Student: The target is a DUF6950 domain-containing protein, with this sequence: MNRFRIVEATLARELAKPYAYGSADCFMLGCAFVDALTGSSLAGTYRGAYRTLAGAQRALRRRGHTSLVGFFAAELGQEPKGGAEARLGDLVILHLADGAEHVGVCLGARFVTKTERGRSDKGLADTIAAFHLG

The starting binder is a nanobody: QVQLVESGGGLVQSGDSLRLSCTASGRPVSFSIMGWYRQAPGKRRELVADILLAVSINYADSVKGRFTISRDNTKDTVYLQMNSLKPEDTAVYYCNAWSLSEAKDYWGKGTQVTVSS

Predicted complex (target, then binder):
Amino acid sequence: MNRFRIVEATLARELAKPYAYGSADCFMLGCAFVDALTGSSLAGTYRGAYRTLAGAQRALRRRGHTSLVGFFAAELGQEPKGGAEARLGDLVILHLADGAEHVGVCLGARFVTKTERGRSDKGLADTIAAFHLG
Amino acid sequence: QVQLVESGGGLVQSGDSLRLSCTASGRPVSFSIMGWYRQAPGKRRELVADILLAVSINYADSVKGRFTISRDNTKDTVYLQMNSLKPEDTAVYYCNAWSLSEAKDYWGKGTQVTVSS
């Protein structure tokens, strides 16, 4: 399956799920993309490890991280890059109006994440960091 | 060339329904997102509704429960069923389609919807 098909299939699967911390939130969306493009098991590792935002933050701190940028940099063994270097299927960290980091995926000029209110499409101006997958 | 052609706009009264259609024609392109934006005079263009990969639908809060988006992929056609129309829905409605493989937006020329009180 080529990269476009993997990205489409992963988006379809993850965006079909109702939002739920620890199973179908933006972090789990990011884990699904890392797994699909690198062959890892991040989604399995973290599924059910938290059920609230506060629980997610505690789980992150237990791993020695205070930010999603730091977590994914360590997990992927990459220094974060600017959003302008993101390519199709790359993981991105977004800063949304709620003031929080959100995990998303690059589709080119559009960056997609999910929130409790639904899918949110963002652009380069909202991007904090990008990580190459695959 | 890819063209997006809207139809179904018009003048209606508050409480009425309209159905917008948009069909893509010309060079075959696979669209991962299709949807509708609208722009009222003096305002920014805003998302009304879209469908990503036939599985993820977004609606603007102001239209939830009144508007329904649907897509017929066999015809490259997207529809917007607009029920319980309000004067605040008056705008030019633009069809939009996103090609993932080209990383490119396509836009229609727009169709006017006017809702009188």

Where do they meet?

Tutor: Every structure and outcome here is computed, and none rests on a binding measurement. Numbering each chain sequentially, the target offers a largely hydrophobic helical surface, including Phe4, Glu8, Leu11, Ala12 and Leu15. Loops and strands add Leu88, Leu107 and the charged Arg110, Arg117, Arg119 and Asp121. The binder lays Leu52, Leu53 and Leu100 against the helical surface, while its Asp50, Asp61 and Asp105 form salt bridges with target Arg119, Arg117 and Arg110, respectively.

Student: What does Asn58Arg + Ser101Arg do to the binder?

Tutor: This candidate is predicted to bind more tightly and becomes the running best. In CDR2, Arg58 keeps the asparagine's hydrogen bond to the backbone of target Arg119 and adds a salt bridge to Asp121. In CDR3, Arg101 rests against target Phe4, which serine only grazed. These gains may outweigh repulsion from nearby target arginines, though neither change can take the credit alone.

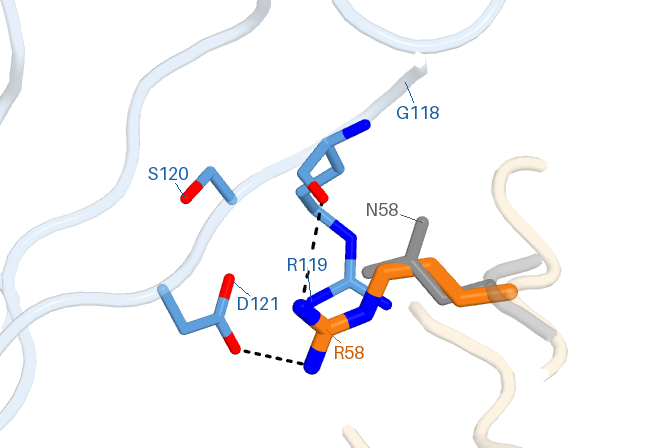
Asn58Arg beside target Arg119 and Asp121, with the old side chain gray, the new one orange and target residues blue. Only one of the repeated predictions is pictured each time, with dashes for its possible hydrogen bonds; the text goes by what most predictions agree on, which may be fewer bonds.

Student: Building on that, what about Leu52Phe + Arg58Lys?

Tutor: Predicted binding is weaker, so both are dropped. Lys58 still pairs with target Asp121 but lacks the backbone hydrogen bond to Arg119. In CDR2, Phe52 trades contact with target Arg119 for Leu11 and Ala12. A looser hold on that arginine may be the cost.

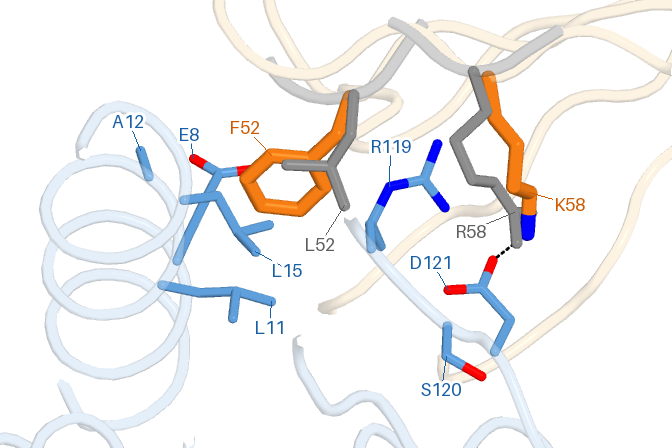
Leu52Phe + Arg58Lys with target Leu11, Ala12, Leu15, Arg119 and Asp121.

Student: And Leu53Ile + Asp105Asn?

Tutor: The pair is predicted to bind more weakly and is set aside. Ile53 in CDR2 touches target Glu8 and Ala12 as leucine did, but neutral Asn105 in CDR3 gives up the salt bridge to target Arg110, a plausible source of the loss.

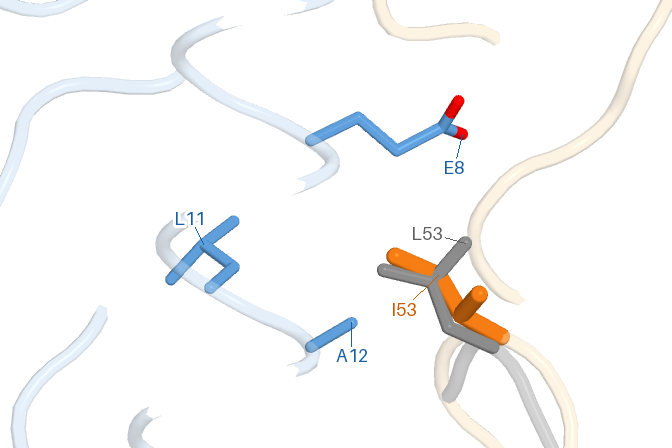
Leu53Ile with target Glu8, Leu11 and Ala12.

Student: How does Asp50Leu + Leu53Asn fare?

Tutor: It is predicted to bind far more weakly, so the running best stands. With no reliable placement on the target, its contacts are unknown. The changes remove CDR2's charge partner for target Arg119 and make a hydrophobic contact residue polar, and either could hurt.

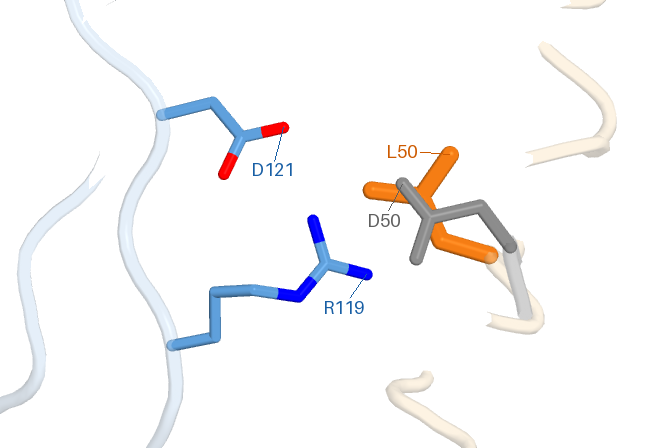
Asp50Leu overlaid on the earlier pose, with target Arg119 and Asp121.

Student: What about Asp50Ala + Asp105Gly?

Tutor: Predicted binding is again far weaker, with no dependable pose, and neither is kept. The acids that paired with target Arg119 and Arg110 are both gone, suggesting that at least one of those salt bridges matters.

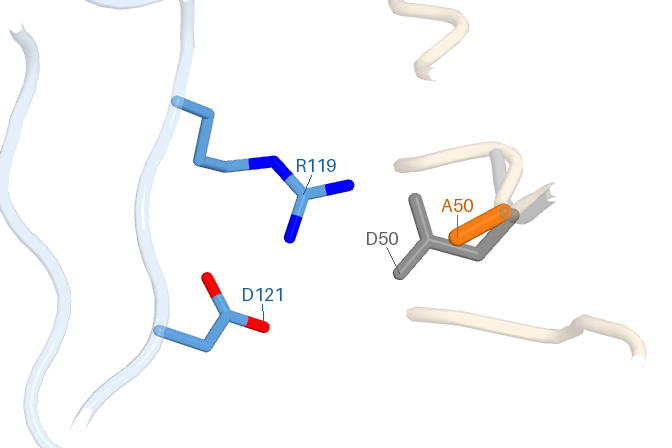
Asp50Ala overlaid on the earlier pose, with target Arg119 and Asp121.

Student: And Leu53Phe + Leu100Ile + Asp105Lys?

Tutor: This candidate is predicted to bind far more weakly and is discarded. Lys105 puts a positive charge where an acid faced target Arg110, and finds no steady partner. Ile100 in CDR3 keeps target Phe4 and Leu107 but loses Val7, Glu8 and Leu88, while Phe53 exchanges target Ala12 for Leu11. Both charge and shape may contribute.

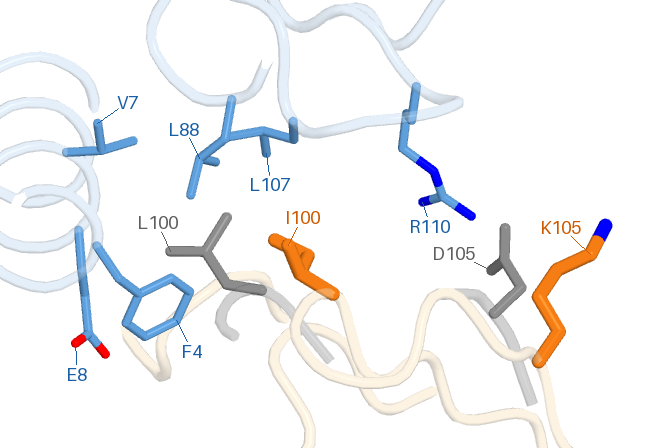
Leu100Ile + Asp105Lys with target Phe4, Glu8, Leu88, Leu107 and Arg110.

Student: What happens with Leu52Lys + Ser56Asn + Ala103Ser?

Tutor: Binding is predicted to be far weaker, so none carries forward. The pose is uncertain, but Leu52 lay against target Leu15 and Arg119, probably poor company for a lysine. Replacing Ser56 may also disturb its hydrogen bond to that arginine.

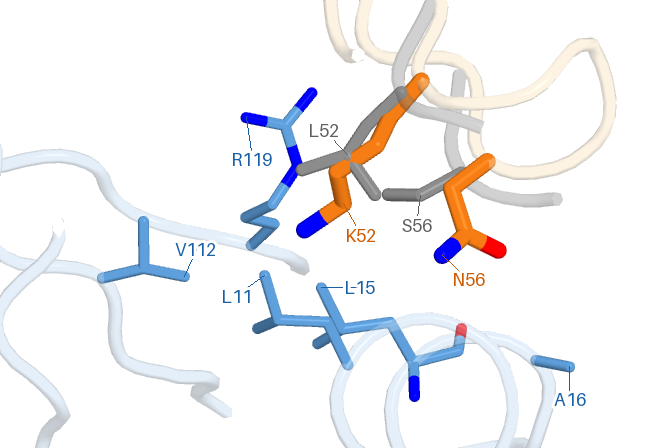
Leu52Lys + Ser56Asn overlaid on the earlier pose, with target Leu15 and Arg119.

Student: And Ser32Ile + Leu52Ile?

Tutor: Predicted binding is about unchanged, and the running best stays. Ile52 keeps target Leu15 and Arg119 and adds Val112, while Ile32 in CDR1 only brushes the helical surface. Position 52 seems to tolerate another aliphatic side chain, though the added contact brings no evident gain.

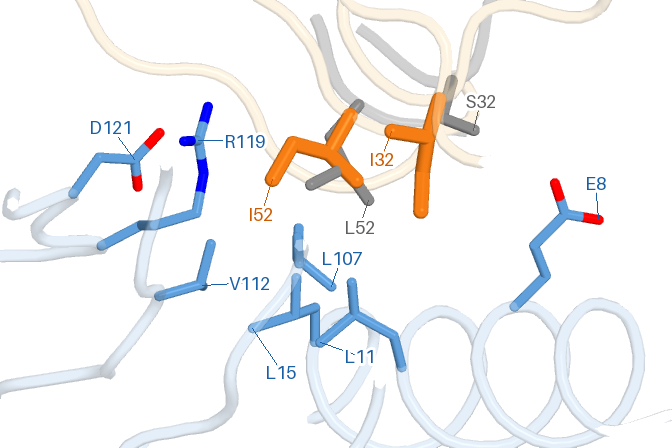
Ser32Ile + Leu52Ile with target Glu8, Leu11, Leu15, Val112 and Arg119.

Student: What does Ile33Glu + Leu53Lys do?

Tutor: It is predicted to bind far more weakly and is dropped. The binder's Ile33 lay against target Arg110, and its Leu53 against Glu8 and Ala12, so the new charges look complementary. Yet no trustworthy pose emerges. Perhaps partly burying those charges costs more than pairing repays.

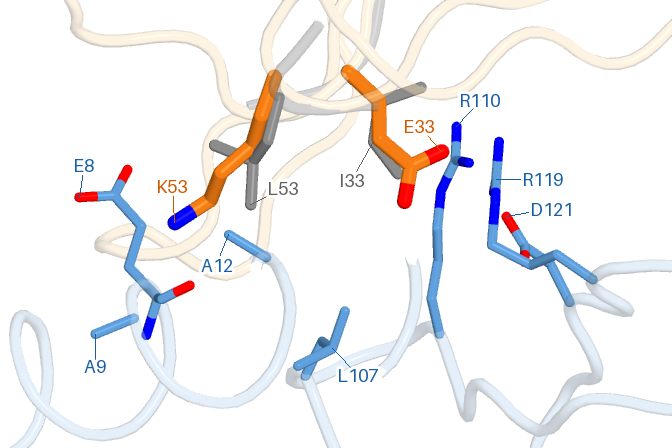
Ile33Glu + Leu53Lys overlaid on the earlier pose, with target Glu8, Ala12 and Arg110.

Student: And Ala103Gln?

Tutor: This change is predicted to tighten binding and joins the running best. Alanine in CDR3 hardly reached the target's loop, whereas glutamine hydrogen-bonds to the backbone of target Leu107 and Ala109 and lies against Gly108. Its reach and amide group probably explain the gain, even though binder Asn96 loses a hydrogen bond to target Arg110.

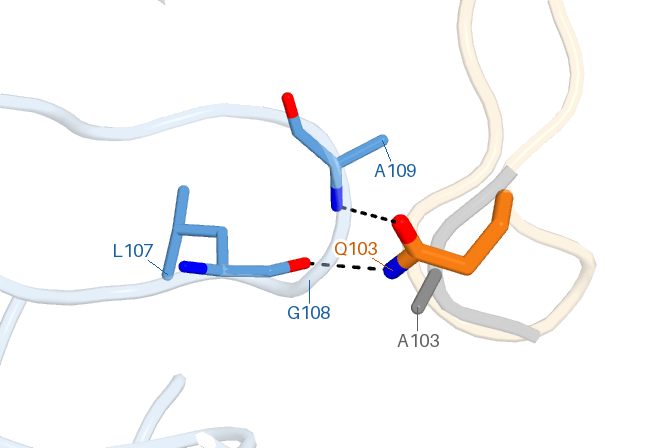
Ala103Gln with target Leu107, Gly108 and Ala109.

Student: What about Leu100Thr?

Tutor: The prediction is weaker binding, so leucine stays. It spans target Phe4, Glu8, Leu88 and Leu107, while threonine keeps only Phe4. The smaller, more polar side chain apparently underfills this mostly hydrophobic patch.

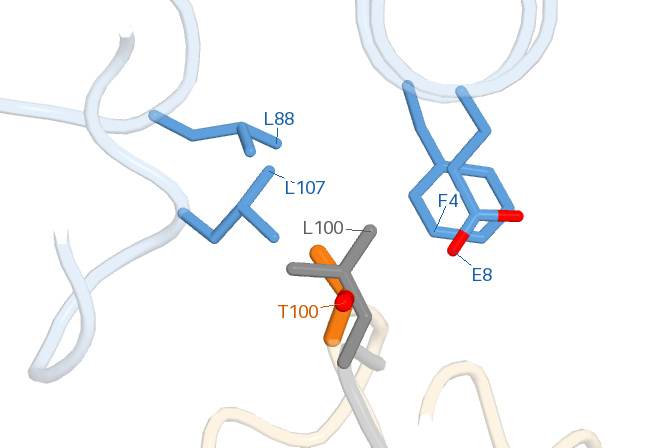
Leu100Thr with target Phe4, Glu8, Leu88 and Leu107.

Student: How does Ile33Gln + Ala54Ser + Arg58Gln fare?

Tutor: It is predicted to bind more tightly, and all three carry forward. Gln58 replaces the salt bridge to target Asp121 with a hydrogen bond and removes a positive charge near Arg110 and Arg119. Gln33 only skims those arginines, Ser54 makes no steady contact, and binder Ser32 regains a hydrogen bond to target Glu8. Reduced repulsion is plausible, but the changes are not separated.

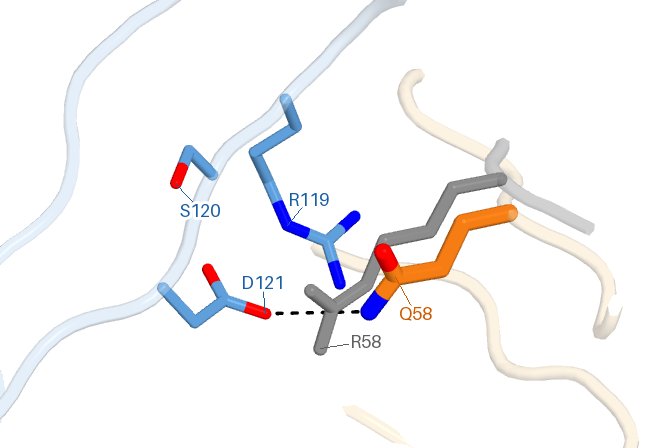
Arg58Gln with target Arg119, Ser120 and Asp121.

Student: And Ser56Phe + Leu100Tyr + Gln103Ser?

Tutor: Far weaker binding is predicted, with no reliable pose, and none is kept. Phe56 cannot make serine's side-chain hydrogen bond to target Arg119, Tyr100 may crowd leucine's patch, and Ser103 is probably too short to reach the loop backbone.

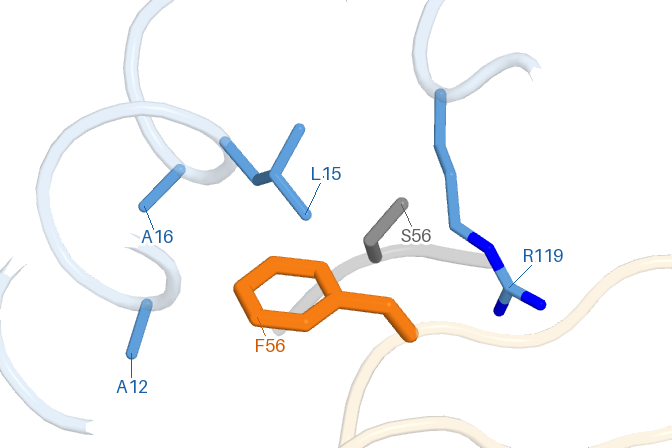
Ser56Phe with target Ala12, Leu15, Ala16 and Arg119.

Student: What happens with Ser32Ala + Leu53Ile?

Tutor: This candidate is predicted to bind more weakly, leaving the running best in place. Ala32 lacks the hydroxyl that bonded to target Glu8, and Ile53 keeps target Leu11 and Ala12 but also loses Glu8. Losing hold of that glutamate may outweigh contacts gained elsewhere.

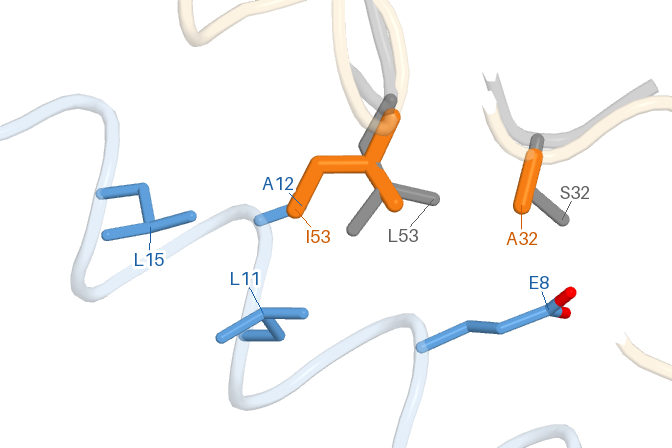
Ser32Ala + Leu53Ile with target Glu8, Leu11, Ala12 and Leu15.

Student: And Ser32Phe + Arg101Ser + Asp105Leu?

Tutor: It is predicted to bind far more weakly and is set aside. Its placement is unclear, but the replaced residues supplied a hydrogen bond to target Glu8, contact with Phe4 and the salt bridge to Arg110. Any of these could matter.

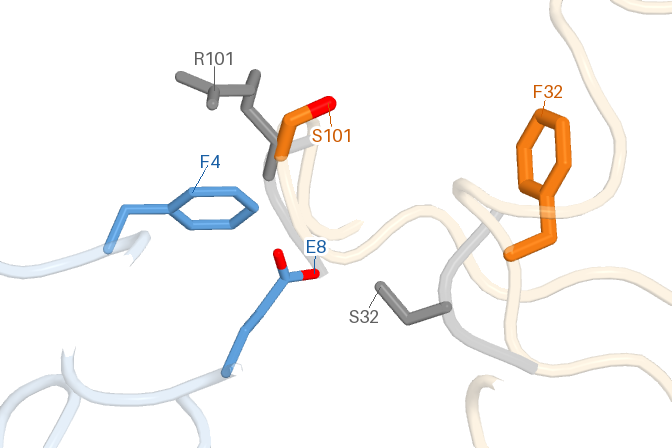
Ser32Phe + Arg101Ser overlaid on the earlier pose, with target Phe4 and Glu8.

Student: What about Ser32Phe + Gln103Glu?

Tutor: Predicted binding is far weaker, without a settled pose, so both are dropped. Phe32 may be too bulky beside target Glu8. Glu103 has glutamine's length, but its charged side chain cannot donate a hydrogen bond to a backbone carbonyl.

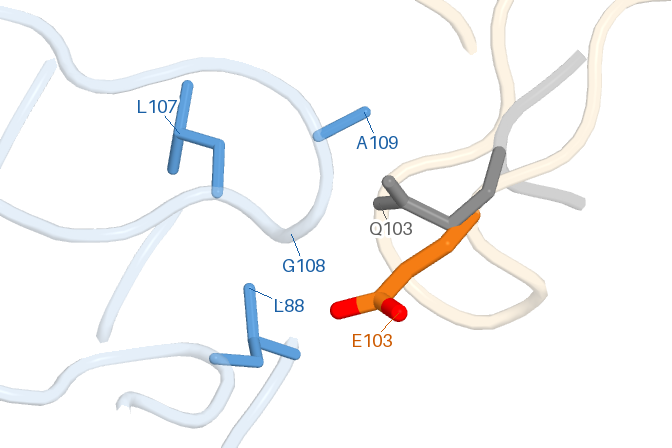
Gln103Glu with target Leu88, Leu107, Gly108 and Ala109.

Student: And Asp50Glu + Leu53Asn + Gln103Tyr?

Tutor: This candidate is predicted to bind far more weakly and is not kept. No dependable pose shows why. Glu50 retains the charge but may overreach target Arg119, Asn53 gives up hydrophobic surface, and Tyr103 lacks the amide that held the loop.

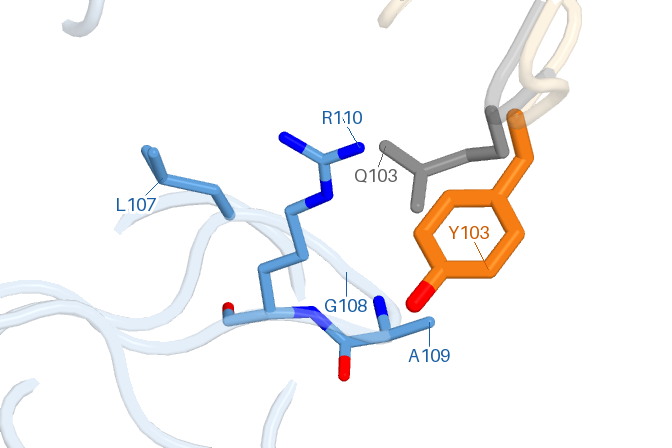
Gln103Tyr overlaid on the earlier pose, with target Leu107, Gly108, Ala109 and Arg110.

Student: Which design comes out best overall?

Tutor: The one carrying Ile33Gln + Ala54Ser + Asn58Gln + Ser101Arg + Ala103Gln. It is predicted to bind far more tightly than the start, with a confidently modelled interface. Its sequence is: QVQLVESGGGLVQSGDSLRLSCTASGRPVSFSQMGWYRQAPGKRRELVADILLSVSIQYADSVKGRFTISRDNTKDTVYLQMNSLKPEDTAVYYCNAWSLREQKDYWGKGTQVTVSS

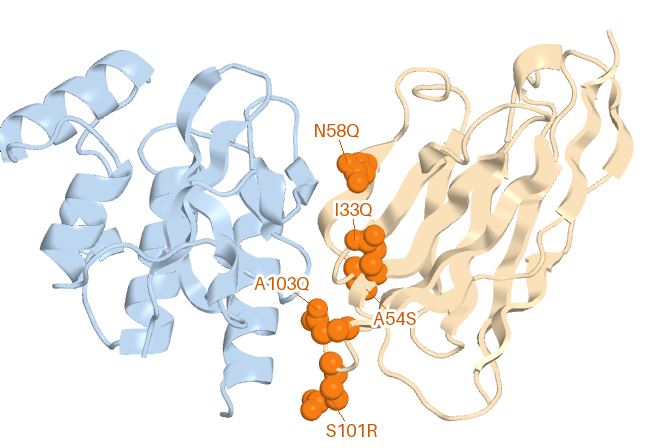
The whole final complex, with the target pale blue, the binder pale orange and side chains that differ from the start as orange spheres.

Student: So what does this target want from a binder?

Tutor: The predictions favor aliphatic side chains on its hydrophobic surface: leucine at binder positions 53 and 100, and leucine or perhaps isoleucine at 52. They favor aspartates at 50 and 105, facing target Arg119 and Arg110. Glutamine suits 103, where it reaches the loop backbone, and appears to suit 58, beside target Asp121. Small serines at 32 and 56 hydrogen-bond to target Glu8 and Arg119, while binder Trp98 covers target Leu107 and Arg110, and binder Arg101 rests on target Phe4.

They disfavor removing those acids, putting lysine at 52 or polar residues at 53, shrinking 100 to threonine, and placing aromatic rings at the two serines. Only Ala103Gln and Leu100Thr are assessed alone, so the other preferences are inferred from contacts and combined changes.